Researcher: The target is a SUF system NifU family Fe-S cluster assembly protein from Candidatus Woesearchaeota: MEEIYKENIIDHYKNPRNKREMTSADVVSKEHNPLCGDEVTMYFKVDNGTITEVSFTGEGCAISQAAVSLLTDLIKGKKIEEIKKLPAETVLELLGIQISHTRIRCALLGLKTIHNGFRDR

The starting nanobody, numbered sequentially along its chain, is: QVQLQESGGGLVQPGGSLRLSCAASGDISKISAMGWYRQAPGHQRELVAVKGRYRPPSYTESVKGRFTISRDNARKMVYLQMNSLKPEDTAVYYCNAVLFLYNERYSEKIDYWGQGTQVTVSS

Predicted structure:
Amino acid sequence: MEEIYKENIIDHYKNPRNKREMTSADVVSKEHNPLCGDEVTMYFKVDNGTITEVSFTGEGCAISQAAVSLLTDLIKGKKIEEIKKLPAETVLELLGIQISHTRIRCALLGLKTIHNGFRDR
Amino acid sequence: QVQLQESGGGLVQPGGSLRLSCAASGDISKISAMGWYRQAPGHQRELVAVKGRYRPPSYTESVKGRFTISRDNARKMVYLQMNSLKPEDTAVYYCNAVLFLYNERYSEKIDYWGQGTQVTVSS
Repeated sequence: MEEIYKENIIDHYKNPRNKREMTSADVVSKEHNPLCGDEVTMYFKVDNGTITEVSFTGEGCAISQAAVSLLTDLIKGKKIEEIKKLPAETVLELLGIQISHTRIRCALLGLKTIHNGFRDR
Repeated sequence: QVQLQESGGGLVQPGGSLRLSCAASGDISKISAMGWYRQAPGHQRELVAVKGRYRPPSYTESVKGRFTISRDNARKMVYLQMNSLKPEDTAVYYCNAVLFLYNERYSEKIDYWGQGTQVTVSS
């Protein structure tokens, strides 16, 4: 049942999309999960309220890295107004598997990084 | 609560086509993904195809290029177009709907299932 989703998570972990530093980013946001040591830095270029480029760097478990990779594909080209309102359920849907509450902070690290980066915008 | 009703199953010759339909009713505004599973006698239920809100459809390898899942959000329907059918596709096909719920204390994936519709491919 969940094998397709699990394989997609492994693919995004082993072959992450948009994983690179960005030297000319308009917004840089960094978060970490102190419980497991996962860390994510996200980089954004913004034009007229729209995210034109997004990338990330960092280290973490397969869940956190795959979630960020999936999020960067989702939010590229989106309005800042839209991504500020993304609920946690969006990430759970992208991952597609049951995530225990003890793992939820790993899964949501990327979303937290996005929200923190645009809190004042 | 979500209720799912499949239709469109039947008997078909190898190489033939069928279109399965699934109507969703009830508390459907929060459905995140819909899909099709199948179960042959003596086998575990396996995923066939799934379509969520944000990603392109995914298919199990044995049906890629032959089956197409689609959703009609206005009619609250999901379809499975099954082409180039093989005897190995013989199974009961089940519609599935998935909700993801999150709050401060837990996260939960909830699956809803239809009754199933029989597909038989034989000469």

All structures and outcomes here are predictions, with no affinity measurements behind them.

What does Ser107→Ala do in the binder's CDR3?

Modeller: It is predicted to strengthen binding and becomes the baseline. Serine's hydrogen bond to the target's Ile99 backbone goes, but alanine keeps the backbone bond to target Gln98 and nestles against Leu92 and Ile104. A methyl group probably suits these nonpolar neighbours better.

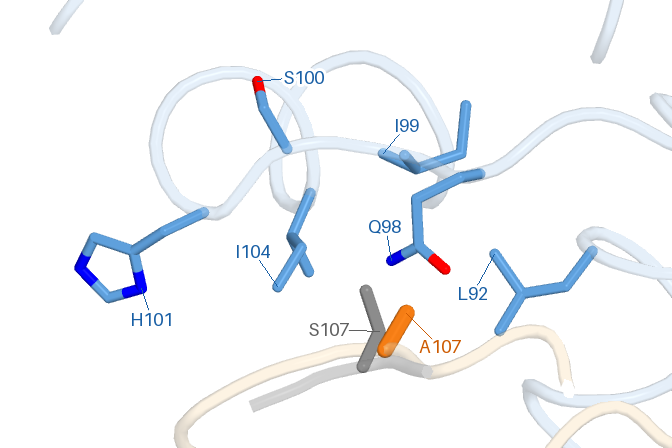
Ser107→Ala, with the old side chain gray, the new one orange, and target residues including Leu92, Gln98 and Ile104 blue. Throughout, dashed lines are the polar contacts of just the one model drawn; the text goes by what most predictions agree on, which may be fewer bonds.

Researcher: What about Ala33→Phe in CDR1, with Arg105→Asn and Lys109→Tyr in CDR3?

Modeller: Predicted affinity decreases sharply, so the baseline stays. Beforehand, binder Ala33 grazes target Tyr5, the binder's Arg105 backbone bonds to target His101, and Lys109 hydrogen-bonds to target Gly96 and Gln98. The candidate cannot be placed reliably, so its contacts are unknown and no single substitution can be blamed.

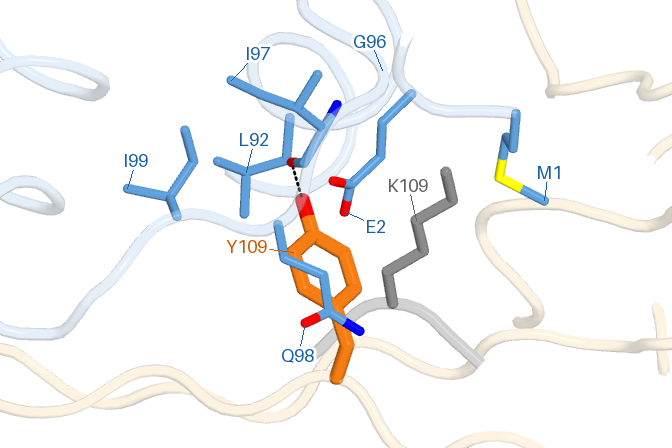
Lys109→Tyr, with target Glu2, Gly96 and Gln98.

Researcher: And Gly52→Ser with Arg55→Leu, in CDR2?

Modeller: The pair is predicted to be helpful, and both carry forward. Position 55 trades a hydrogen bond to target Asn8 for nonpolar contact with Leu94, while Ser52 newly brushes target Tyr5. The hydrophobic contact may explain the gain, though neither substitution is isolated.

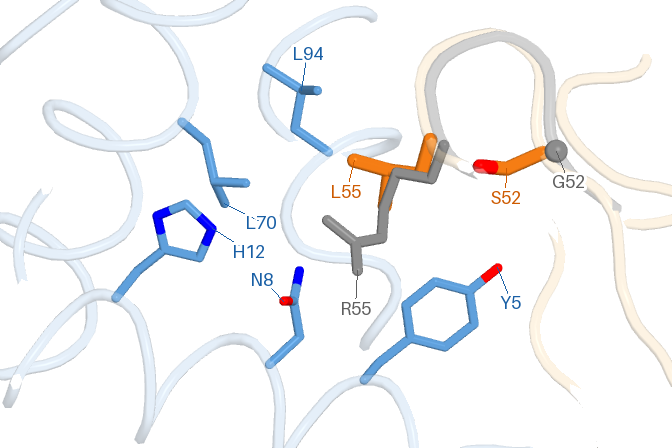
Arg55→Leu and Gly52→Ser, with target Tyr5, Asn8 and Leu94.

Researcher: How do Phe100→Ser and Tyr106→Leu fare in CDR3?

Modeller: They are predicted to weaken binding and are dropped. Phe100 covers target Leu92, Glu93 and Gly96, whereas serine only skims Glu89 and Glu93. Position 106 stays marginal. Binder Ala107 also loses target Ile104, and the binder's Arg105 nears the target's own Arg105, so lost packing and charge repulsion may both contribute.

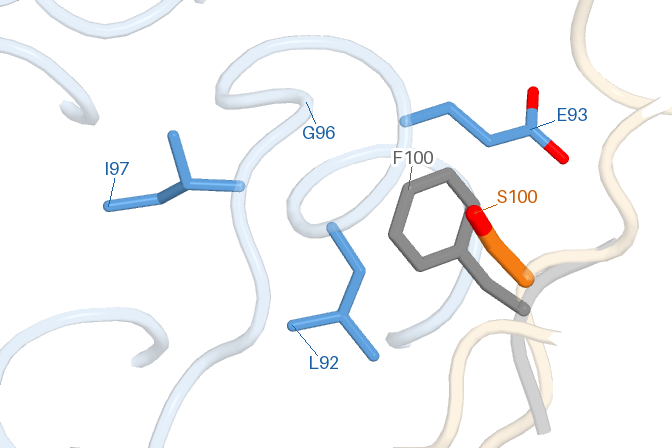
Phe100→Ser, with target Leu92, Glu93 and Gly96.

Researcher: What happens with Lys109→Val alone?

Modeller: It is predicted to be very harmful, so lysine stays. Lysine lies along target Gln98, bonds to it through the backbone, and reaches the Gly96 backbone. Short, branched valine probably cannot match that reach, but there is no dependable bound model to confirm this.

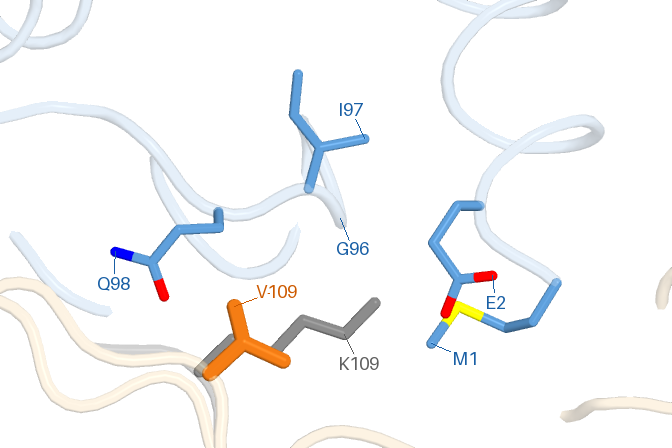
Lys109→Val laid onto the earlier design's pose, with target Glu2, Gly96 and Gln98.

Researcher: And the binder's Arg105→Gly?

Modeller: Predicted affinity increases, giving a new baseline. The backbone bond to target His101 survives, and binder Tyr106 now rests against that histidine, although Ala107 loses target Ile104 and Lys109 its bond to target Gly96. Glycine may let the loop settle differently, or help by removing a positive charge.

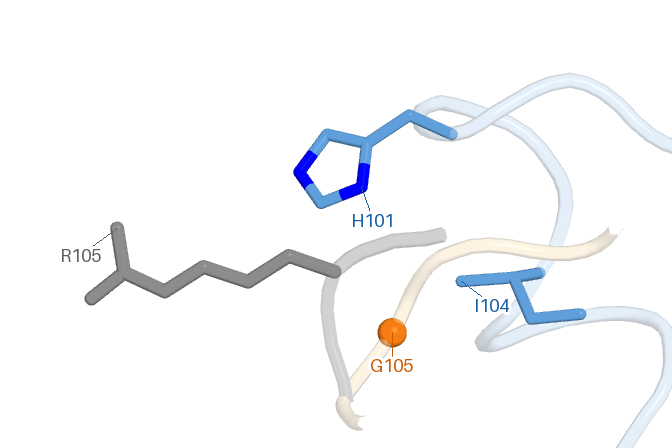
Arg105→Gly, with target His101 and Ile104.

Researcher: What about Lys30→Arg in CDR1 with Ser58→Ala in CDR2?

Modeller: Predicted affinity is about the same, and neither is kept. Position 30 loses only a glancing contact with target Glu93, and either residue at 58 sits against target Ile4.

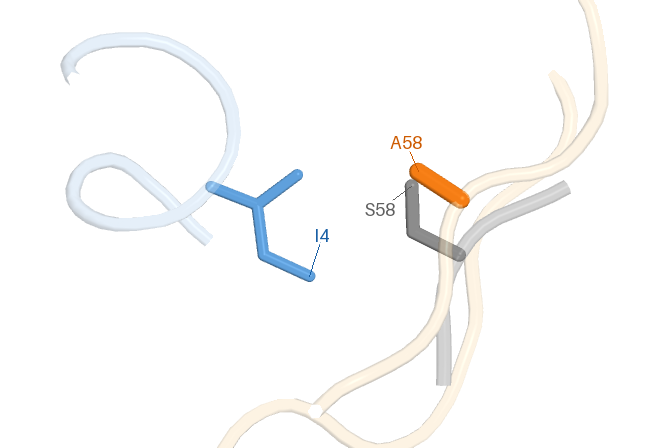
Ser58→Ala, with target Ile4.

Researcher: What does Asn103→Ser do in CDR3?

Modeller: It is predicted to be harmless but brings no gain, so the baseline stands. Neither residue makes lasting contact with the target.

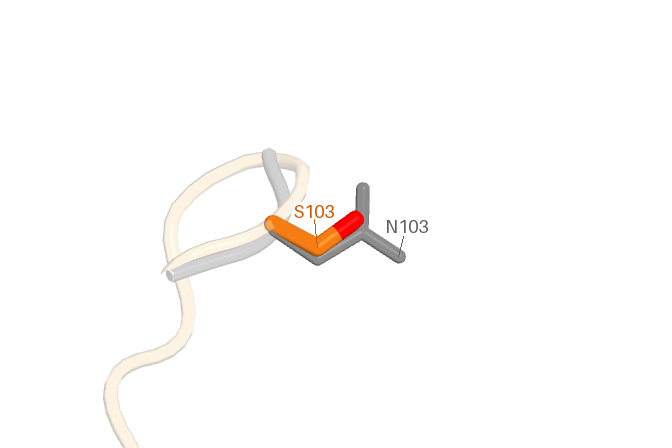
Asn103→Ser, with no target residue close enough to draw.

Researcher: And Tyr102→Gln, next door?

Modeller: This is predicted to weaken binding greatly and is discarded. Tyrosine spans target Ala88, Glu89, Ile104 and Leu108. Glutamine keeps the backbone bond to Glu89 but packs only against Ala88 and Leu92, suggesting that the ring's hydrophobic reach matters. Binder Ala107 and Lys109 also lose their backbone bonds to target Gln98, though Ala107 gains one to target Ile99.

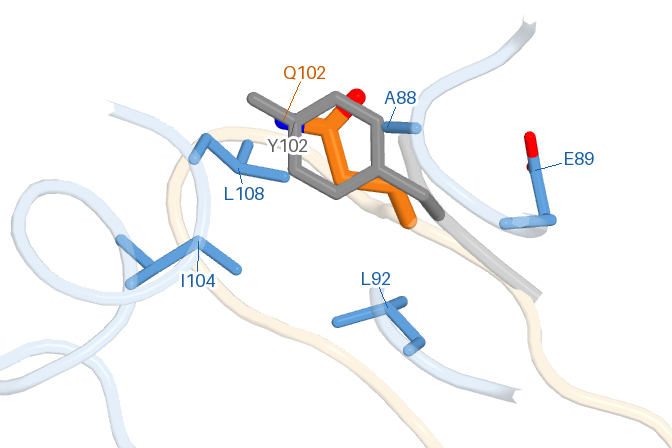
Tyr102→Gln, with target Ala88, Glu89, Ile104 and Leu108.

Researcher: How does Phe100→Leu fare?

Modeller: Predicted affinity decreases steeply, so phenylalanine remains. Leucine still meets target Leu92 and Glu93 but misses Gly96. Binder Lys109 stops packing against target Gln98, while Tyr102 picks up target Leu92. A flat ring probably covers the exposed glycine backbone better than a branched chain does.

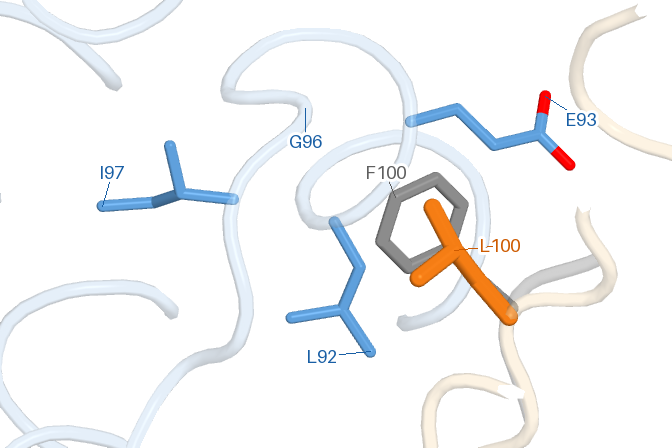
Phe100→Leu, with target Leu92, Glu93 and Gly96.

Researcher: What about Ile28→Val and Ala33→Ser in CDR1, with Leu99→Ile in CDR3?

Modeller: Together they are predicted to strengthen binding, and all join the baseline. The contacts do not explain why: binder positions 28 and 99 have no stable target contact before or after, and 33 still just grazes target Tyr5.

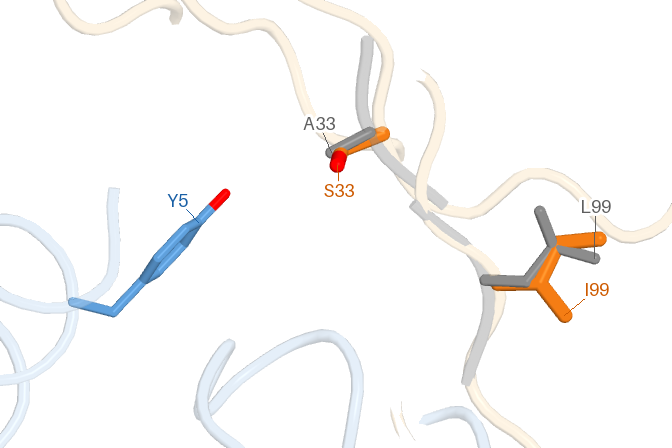
Ala33→Ser and Leu99→Ile, with target Tyr5.

Researcher: And Lys30→Arg with Pro57→Ile, in CDR1 and CDR2?

Modeller: Predicted binding is essentially unchanged, so neither is adopted. Neither position engages the target steadily. Binder Leu55 gains packing with target Tyr5, and Lys109 regains its bond to target Gly96, without evident benefit.

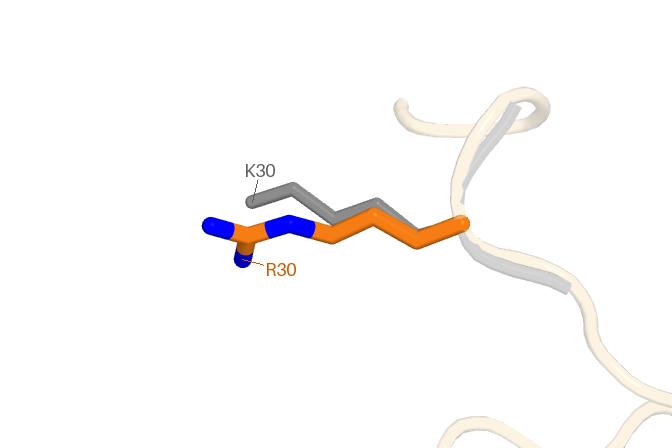
Lys30→Arg, with no target residue close enough to draw.

Researcher: What does Tyr102→His do?

Modeller: It is predicted to be harmful, and tyrosine stays. Histidine touches the same target residues and keeps the backbone bond to Glu89, so the contacts leave the loss unexplained. Its smaller, more polar ring may suit target Ile104 and Leu108 less well.

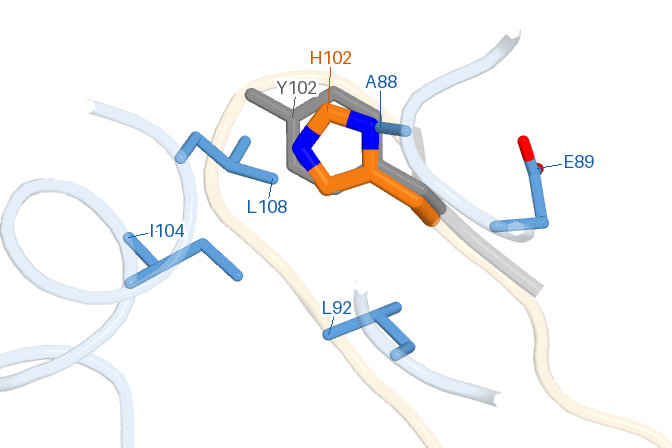
Tyr102→His, with target Ala88, Glu89, Ile104 and Leu108.

Researcher: How about Ser58→Ala, Gly105→Ser and Ala107→Thr together?

Modeller: Predicted affinity decreases, and the baseline holds. Thr107 adds hydrogen bonds to target Gln98 and Ile99 and shifts its packing from Leu92 to Ile104, while binder Leu55 settles against target Tyr5 and Leu94. However, target His101 loses its bond to binder position 105 and its packing with Tyr106, and binder Tyr102 loses its bond to target Glu89. These losses may outweigh the gains.

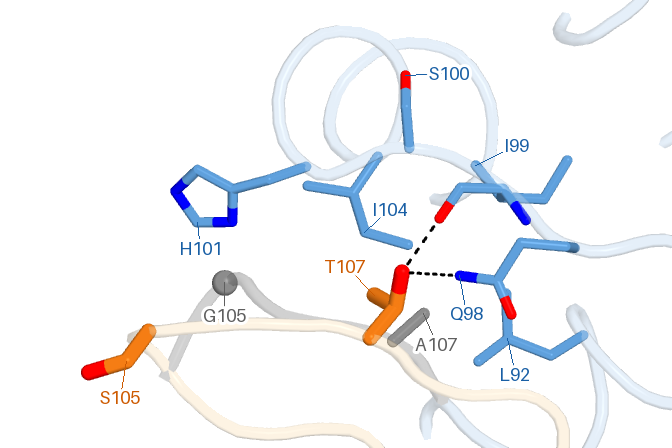
Ala107→Thr and Gly105→Ser, with target Gln98, Ile99, His101 and Ile104.

Researcher: And Ser33→Arg in CDR1, with Val50→Trp and Leu55→Phe in CDR2?

Modeller: The candidate is predicted to be neutral and is not kept. Arg33 lies against target Met1 and Tyr5, hydrogen-bonding to Tyr5 and Gly96. Trp50 extends from target Met1 to Ile4, and Phe55 firms up faint contacts with target Tyr5, Leu70 and Leu94. Binder Leu47 loses target Ile4, however, and accommodating the larger side chains may offset their extra contacts.

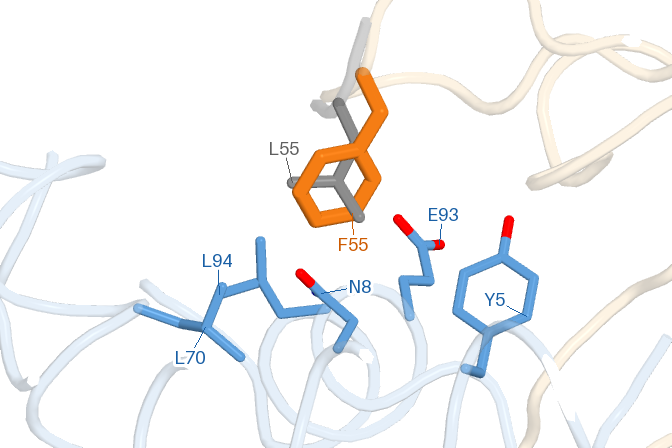
Leu55→Phe, with target Tyr5, Leu70 and Leu94.

Researcher: What about Ser58→Ala alone?

Modeller: Predicted affinity holds level, so serine stays. Both residues lean on target Ile4, suggesting that the hydroxyl adds little.

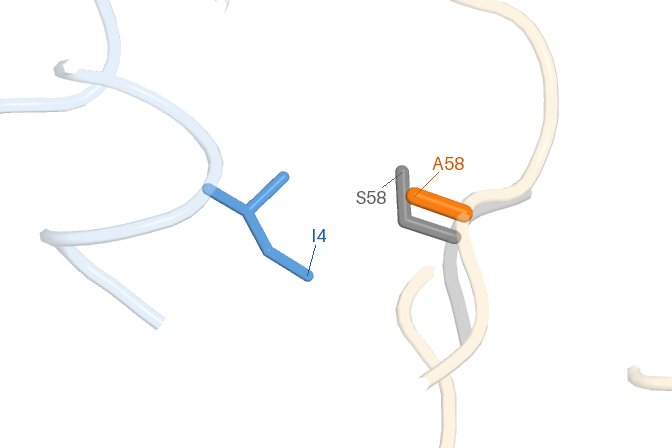
Ser58→Ala, with target Ile4.

Researcher: Which design comes out best overall?

Modeller: The one carrying Ile28→Val, Ala33→Ser, Gly52→Ser, Arg55→Leu, Leu99→Ile, Arg105→Gly and Ser107→Ala. Its interface is confidently modelled, and it is predicted to bind far more strongly than the start: QVQLQESGGGLVQPGGSLRLSCAASGDVSKISSMGWYRQAPGHQRELVAVKSRYLPPSYTESVKGRFTISRDNARKMVYLQMNSLKPEDTAVYYCNAVIFLYNEGYAEKIDYWGQGTQVTVSS

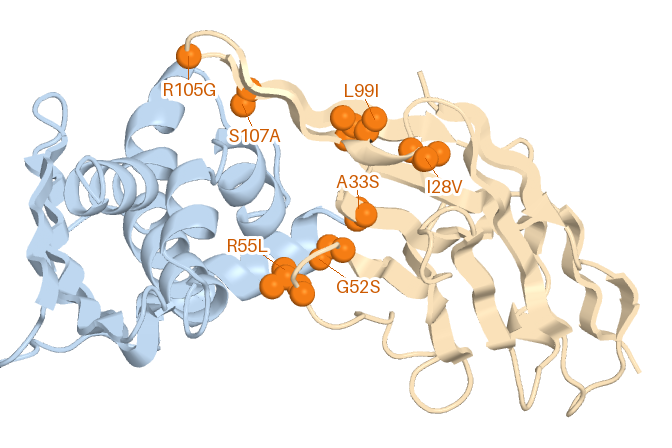
The final complex, with the target pale blue, the binder pale orange and side chains that differ from the start as orange spheres.

Researcher: What does this target want from a binder?

Modeller: The predictions favor a CDR3 with phenylalanine at 100 over target Leu92, Glu93 and Gly96, and tyrosine at 102 reaching target Ile104 and Leu108. They also favor a long lysine at 109, lying along target Gln98 and forming a salt bridge with Glu2. Small residues, Gly105 and Ala107, suit the places where the binder's backbone bonds to target His101 and Gln98.

Around this core, binder Arg53 pairs with target Glu93, Tyr54 covers target Leu74, Thr90 and Leu94, and framework Tyr37 and Leu47 meet target Met1, though no substitution tests these positions.

The predictions argue against smaller or more polar replacements for the two aromatics, and against valine at 109. Extra bulk or hydrogen bonds bring no automatic gain in predicted affinity, especially when existing CDR3 contacts are lost in exchange.